The nanobody covered a patch of a GNAT-family acetyltransferase from Streptococcus where strands, a helix and neighbouring loops presented aromatic side chains, charged groups and backbone available for hydrogen bonding. All structures and binding outcomes here were computed, not measured.

Target sequence: MSTSAKFGKCKSVKEDMARLPEGKAKVDKFYVGFWDSSNLVAVMDFVYAYPDEETVFIGLFMVDRIYQGKGIGSQIVTEALAYFAKNFRKARLAYVRGKPQSQYFWEKQGFKPIGSEVKQELYTVAIVEQSLRG

Starting nanobody: EVQLVESGGGLVQPGGSLTLSCAASGSTISDYDMAWYRQAPGKKRELVAGITTDGSTKYMDSVKGRFTISRDNAKNSVYLQMNSLRAEDTAVYYCTAIDTSGLSKGPYYYWGQGTLVTVSS

This is the structural model for those sequences.
């Protein structure tokens, strides 16, 4: 099944993908939807220049259940990272430890632990990062 | 979207027992880790007990041996059996369904509206 991935917001969040914030903004948050025709395949949110000026932080990435396990998530991330590389040198994110699918997915994309973890009452999230070319 | 409705709260004397129920609709709970949290007035919401999709449980230390979480996927429900209740157990109790299927960011929580438990002599 072919998909048409594009940078645009899903129905609840749209607009900000095409522009970087002015140089004095510390945080700028974007939501994007990825579509196969009229079907929403995945959503991603991210924050430019967080925690530092060279980094984009991916806050959420979810692939619709019916599209999971088909390589679509990897394709989407590859395209997103290529887009981010235009203006950023690093991408950073967190995922839930103890979920091998998440660990495998992000490691396959070239993300590596930075040695930090965020411990919560039921879950620990790993923080991982990748160098971009930009 | 999963919707959660708690029931079974009420007024009980110290040493008494209550069973809280959490009925889910909109989705089957078999795909979610489930938990009970509580919040006393003026305090932060805190974990009471959790149960994973495969049945593993976790309890806060102050409730171990007194509280038991269970799930019944066929009835789409989660339960908290509370025994030997103490005044410090007074709180609003919230059921939550936790989606950990996202590839990044932390877990996503769906919350019920809560049920009040009052333990008073």
């Amino acid at each position: 099944m072919s998909t048409s991935a594009k940078f645009g917001k899903c129905k609840s969040v749209k607009e900000d993908m095409a522009r970087l914030p002015e140089g004095k903004a510390k945080v700028d948050k974007f939501y994007v939807g990825f579509w196969d025709s009229s079907n929403l395949v995945a959503v991603m949110d991210f924050v430019y220049a967080y925690p530092d000026e060279e980094t984009v932080f991916i806050g959420l990435f979810m692939v619709d259940r019916i599209y999971q396990g088909k390589g679509i998530g990897s394709q989407i991330v590859t395209e997103a990272l290529a887009y981010f590389a235009k203006n950023f040198r690093k991408a950073r994110l967190a995922y839930v430890r103890g979920k091998p699918q998440s660990q495998y997915f992000w490691e396959k994309q070239g993300f590596k632990p930075i040695g930090s973890e965020v411990k919560q009452e039921l879950y620990t999230v790993a923080i991982v990062e990748q160098s971009l070319r930009g | 979207e999963v919707q959660l409705v708690e029931s079974g709260g009420g007024l009980v004397q110290p040493g008494g027992s209550l069973t809280l129920s959490c009925a889910a609709s909109g989705s089957t709970i078999s795909d979610y880790d489930m938990a009970w949290y509580r919040q006393a007035p003026g305090k932060k919401r805190e974990l009471v007990a959790g149960i994973t999709t495969d049945g593993s449980t976790k309890y806060m230390d102050s409730v171990k041996g007194r509280f038991t979480i269970s799930r019944d996927n066929a009835k789409n429900s989660v339960y908290l059996q509370m025994n030997s209740l103490r005044a410090e157990d007074t709180a609003v109790y919230y059921c939550t369904a936790i989606d950990t299927s996202g590839l990044s960011k932390g877990p996503y929580y769906y919350w019920g509206q809560g049920t009040l438990v009052t333990v008073s002599s």

Residues are numbered sequentially along each chain, without an antibody scheme. Each design was made from, and compared with, the reference: the best design so far, initially the starting nanobody.

## Design 1

With K58Q+L103F+Y109I, the binder was predicted to hold the target less firmly. In the reference, binder Lys58 in CDR2 hydrogen-bonded to the backbone of target Glu121. In CDR3, Leu103 nestled against target Phe61, Ser102, Phe105 and Trp106, while binder Tyr109 made only glancing contact. The variant could not be placed reliably, leaving the responsible change unknown.

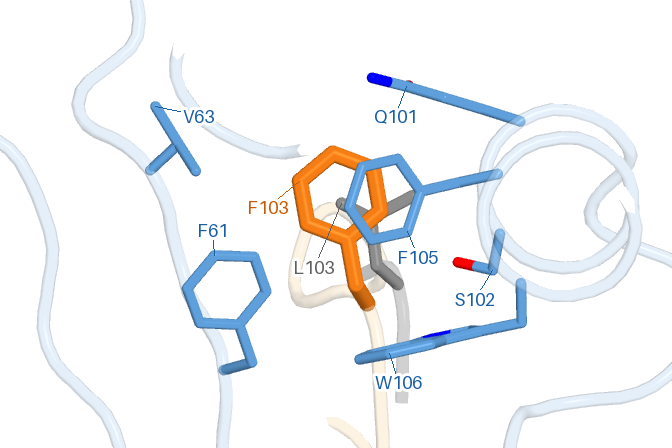
L103F near target Phe61, Phe105 and Trp106, with the old side chain gray, the new one orange and target residues blue. Dashes in these pictures mark polar contacts in a single prediction; only those that persist from model to model count as bonds in the text.

## Design 2

According to the structural model, I98Y+L103V+K105F decreased binding. These CDR3 changes altered binder Leu103 and two more contact residues: Ile98 had rested on target Tyr123, and Lys105 had lain against target Leu60 while pairing backbones with Ala94. No dependable arrangement emerged to explain the loss.

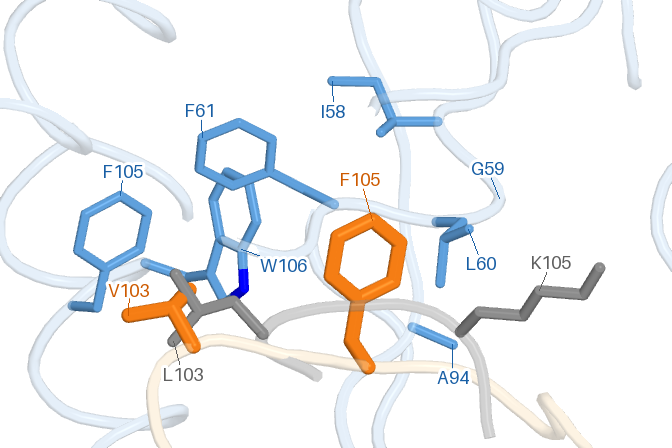
K105F and L103V near target Leu60, Phe61 and Trp106.

## Design 3

The A35I+K105L+P107N variant probably bound worse, by prediction. Besides Lys105, it replaced binder Ala35 in CDR1, which had grazed target Leu122, and Pro107 in CDR3, which had leaned on target Tyr123. Losing proline may have loosened the loop, but the variant's placement was too uncertain to tell.

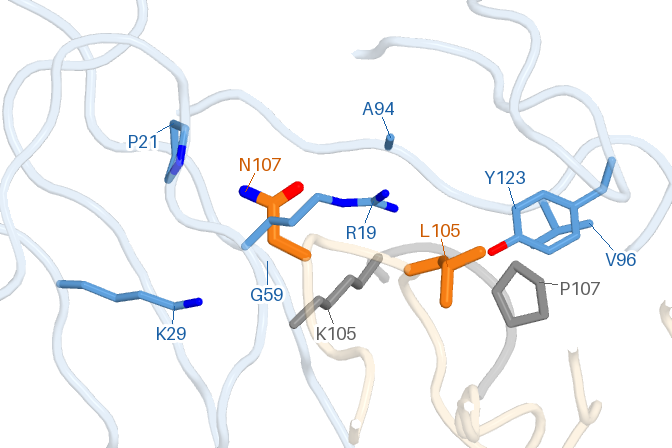
K105L and P107N near target Ala94, Val96 and Tyr123.

## Design 4

Once T100W+S104F+K105T was introduced, the nanobody became a weaker predicted binder. In the reference CDR3, Thr100 hydrogen-bonded to target Lys99, and Ser104 to the backbone of target Phe61. Large rings may have been too bulky for these small hydroxyl-bearing positions, although no trustworthy structure confirmed it.

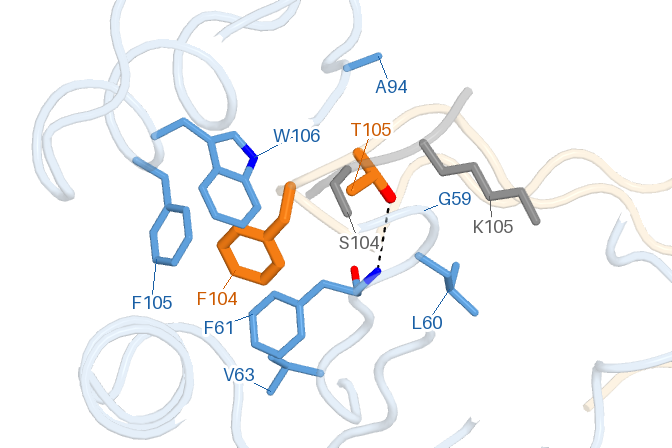
S104F and K105T near target Leu60, Phe61 and Trp106.

## Design 5

Seemingly, the D33Y+G102I+Y109R variant's computed affinity was lower than the reference's. Binder Asp33 in CDR1 had hydrogen-bonded to target Tyr123, while Gly102 in CDR3 had only brushed target Phe61, Met62 and Ser102. The model settled on no clear binding position, so the contacts offered no explanation.

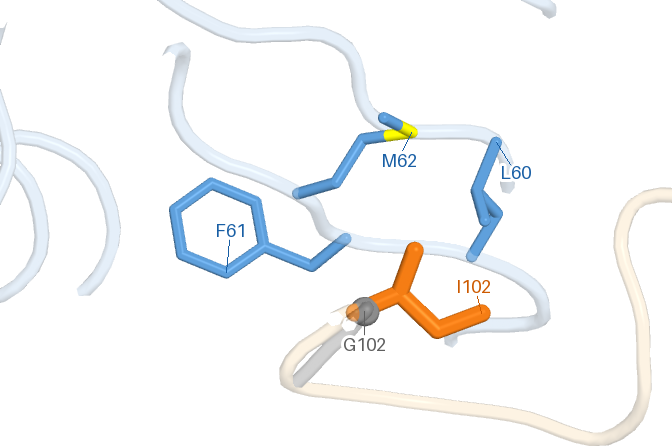
G102I near target Leu60, Phe61 and Met62.

## Design 6

With T100E+S104Y, the binder was expected to hold the target less firmly. Glutamate might in principle have paired with target Lys99, but no reliable complex resulted. As in design 4, two small hydrogen-bonding side chains had been enlarged together, suggesting limited room at one or both.

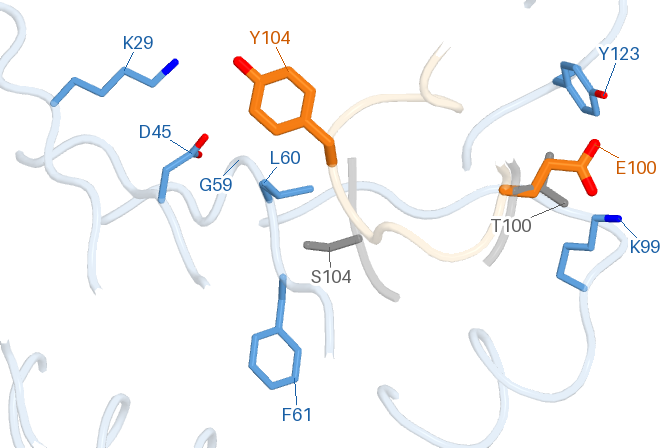
S104Y and T100E laid onto the reference's pose, near target Phe61, Lys99 and Tyr123.

## Design 7

According to the structural model, D33N decreased binding. Binder Asp33 had hydrogen-bonded to target Tyr123, and without it the nanobody's position became uncertain. Asparagine has nearly the same shape but is neutral and a weaker acceptor, so the carboxylate itself probably mattered.

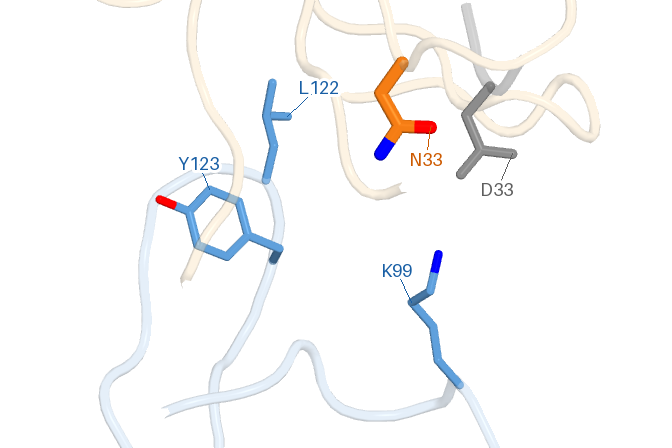
D33N near target Lys99, Leu122 and Tyr123.

## Design 8

The T100Q variant probably bound worse, as modelled. Binder Thr100 had both bonded to target Lys99 and sat against Tyr123; glutamine's contacts could not be established. Because glutamine also forms hydrogen bonds, threonine's compact shape seemed important. The starting nanobody remained the reference.

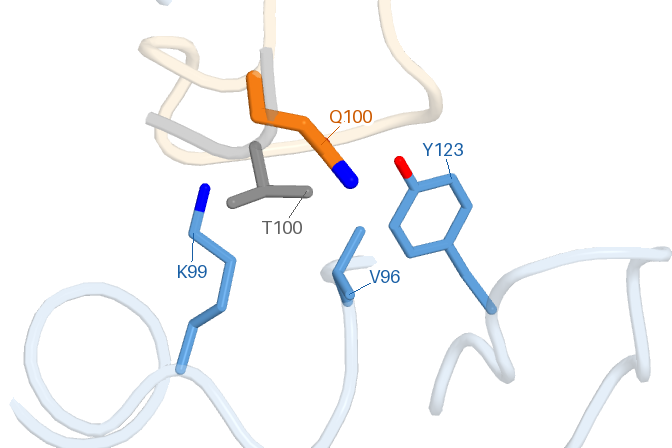
T100Q near target Val96, Lys99 and Tyr123.

## Design 9

Once I29L+K105P was introduced, the nanobody became a tighter predicted binder, and this design became the reference. Binder position 29 in CDR1 had no persistent contact before or after. Pro105 gave up lysine's backbone bond with target Ala94 but extended the packing from target Leu60 to Phe61, Leu93 and Trp106.

The nanobody shifted, with its Leu103 losing backbone bonds to target Phe61 and Trp106 and reaching Val63 and Gln68. A compact nonpolar ring plausibly suited the hydrophobic patch around position 105, though proline was not tested alone.

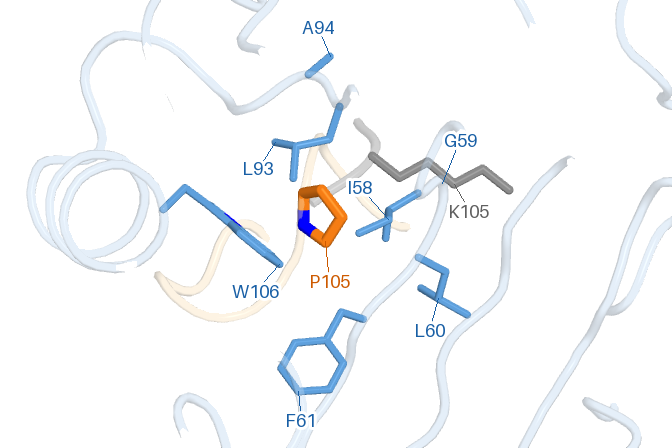
K105P near target Leu60, Phe61, Leu93 and Trp106.

## Design 10

Seemingly, the D99N variant's computed affinity was far higher than the reference's, and the change was carried forward. This CDR3 residue had skimmed target Met62 and now also skimmed Leu60, too little to explain such a gain.

Elsewhere, binder Leu103 gained packing against target Gln101 and backbone hydrogen bonds to Ser102 and Trp106. Salt bridges from binder Asp31 and Asp33 to target Arg65 and Lys99, respectively, disappeared. Removing a charge may have helped CDR3 settle against the helix.

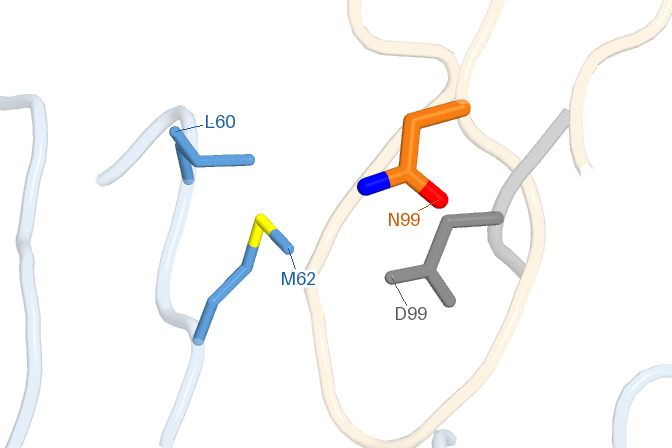
D99N near target Leu60 and Met62.

## Design 11

With L29I+T100V+G106A, the binder was predicted to hold the target less firmly. Binder position 29 still made no lasting contact. Val100 kept target Tyr123 but exchanged Val96 for Lys99. In CDR3, Gly106 had paired backbones with target Ala94, whereas alanine paired with Gly59, and neighbouring binder Pro105 lost target Ile58 and Leu60. The added methyl may have displaced the loop, but its effect was not isolated.

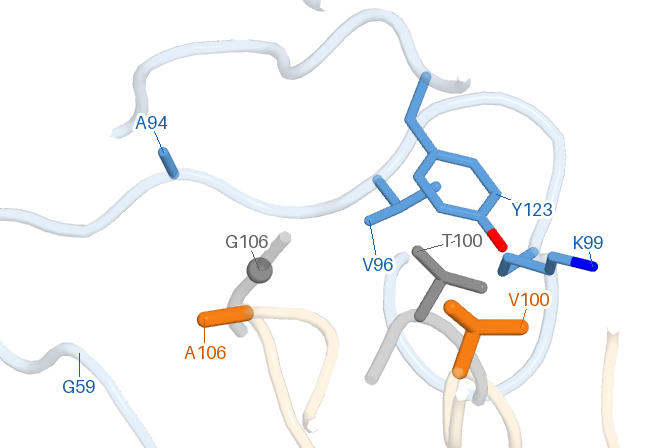
T100V and G106A near target Gly59, Ala94, Val96 and Lys99.

## Design 12

According to the structural model, M34L+T53V+S101Q increased binding, and all three changes entered the reference. Binder positions 34 in CDR1 and 53 in CDR2 had no consistent target contact in either form. Gln101 in CDR3 just reached target Lys99, which serine had not, while binder Tyr37 lost a hydrogen bond to target Glu121. These contacts did not explain the improvement.

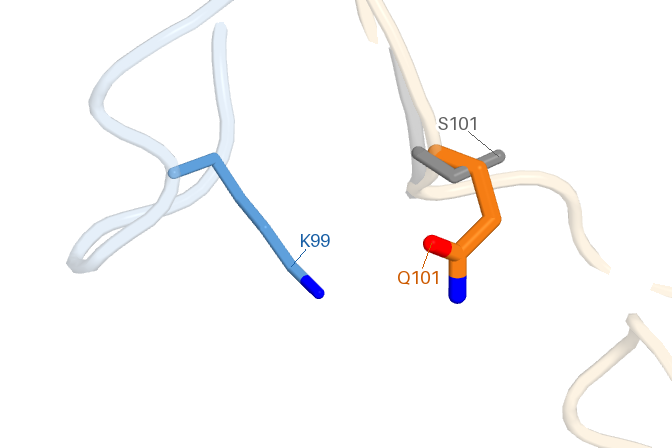
S101Q near target Lys99.

## Design 13

The G106L+Y108H variant probably bound far worse, by prediction. Binder Leu106 pressed against target Gly59 and Ala94, its backbone bond moving from Ala94 to Gly59. Tyr108 in CDR3 had hydrogen-bonded to target Asp45 and lain against Asp45, Gly59 and Leu60; the shorter histidine lost that bond and contacted target Leu60 and Met62. Either change could have been costly.

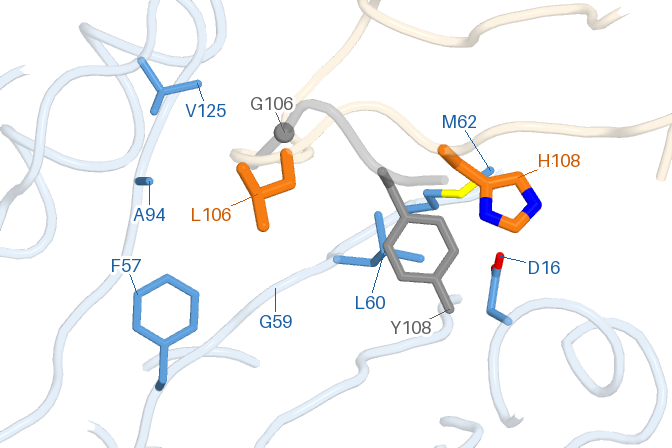
Y108H and G106L near target Gly59, Leu60, Met62 and Ala94.

## Design 14

Once G106F was introduced, the nanobody became a much weaker predicted binder. Phenylalanine lay against target Gly59 and Ala94, but glycine's backbone bond with Ala94 vanished. Binder Leu103 also lost its contact with target Gln101 and its bond to Ser102. Alanine, leucine and phenylalanine had each been accompanied by loss of the Ala94 bond, suggesting that this close approach left no room for a side chain.

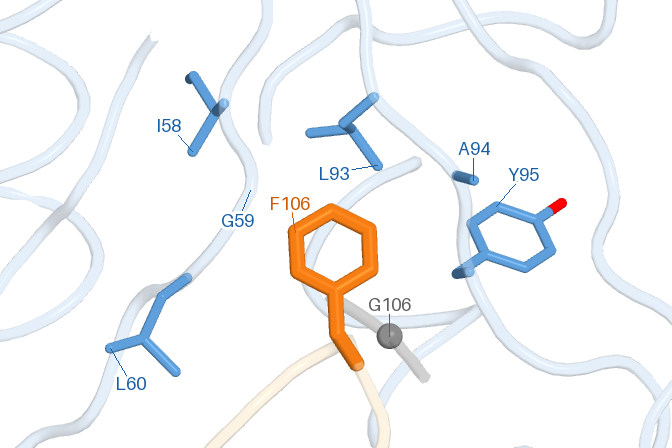
G106F near target Gly59, Leu93 and Ala94.

## Design 15

Seemingly, the P105E variant's computed affinity was far lower than the reference's. Binder Pro105 had fitted against target Ile58, Gly59, Leu60, Phe61, Leu93 and Trp106. Of that packing, glutamate kept only Gly59 and Leu60. It gained backbone bonds and a salt bridge with target Arg19, but approached the negatively charged target Asp45. The nanobody shifted, and its Gly106 lost the bond with target Ala94. The new polar contacts apparently could not repay the lost packing and charge repulsion.

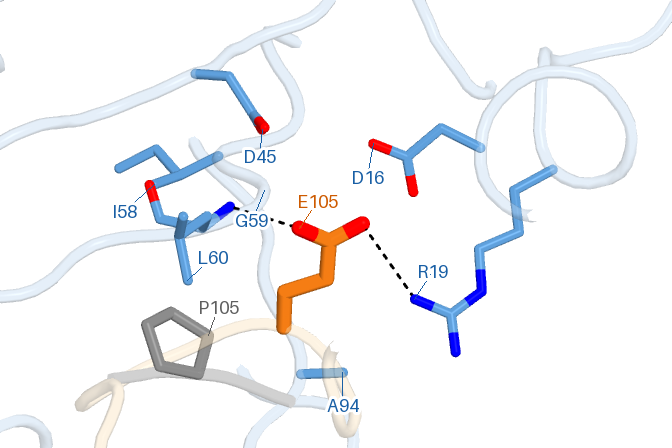
P105E near target Arg19, Asp45, Gly59 and Leu60.

## What the predictions favored

Design 12 was best overall, predicted to bind far better than the start, and carried I29L+M34L+T53V+D99N+S101Q+K105P.

Final nanobody: EVQLVESGGGLVQPGGSLTLSCAASGSTLSDYDLAWYRQAPGKKRELVAGITVDGSTKYMDSVKGRFTISRDNAKNSVYLQMNSLRAEDTAVYYCTAINTQGLSPGPYYYWGQGTLVTVSS

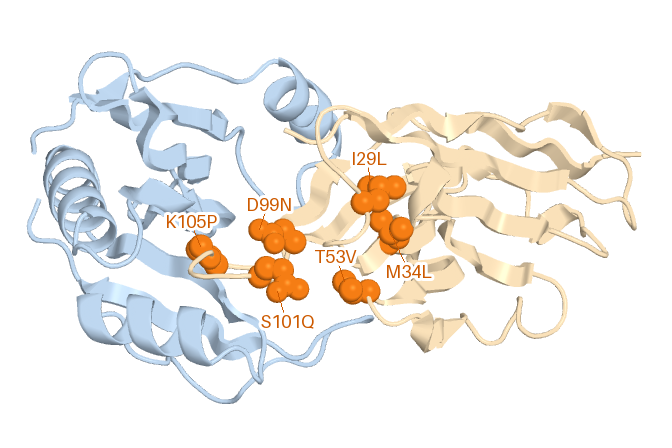
The final complex, with the target pale blue, the binder pale orange and side chains that differ from the start as orange spheres.

The predictions favored an interface carried by CDR3: compact, nonpolar Pro105 in the hydrophobic patch, Gly106 pairing with target Ala94, Leu103 along the helix, and small Ser104 bonding to the backbone of target Phe61. Binder Tyr108 reached target Asp45, while binder Ile98, Thr100 and Pro107 gathered around target Tyr123. Neutral asparagine was strongly preferred to aspartate at binder position 99, despite little direct contact. Outside CDR3, the binder's Asp33 carboxylate held target Tyr123, and binder Leu47 and Lys58 engaged the target loop around Glu121.

The predictions argued most clearly against bulk at binder position 106, negative charge at 105, a longer side chain at 100 and neutralizing Asp33. Aromatic replacements at 103 and 104 also fared poorly, though only alongside other changes.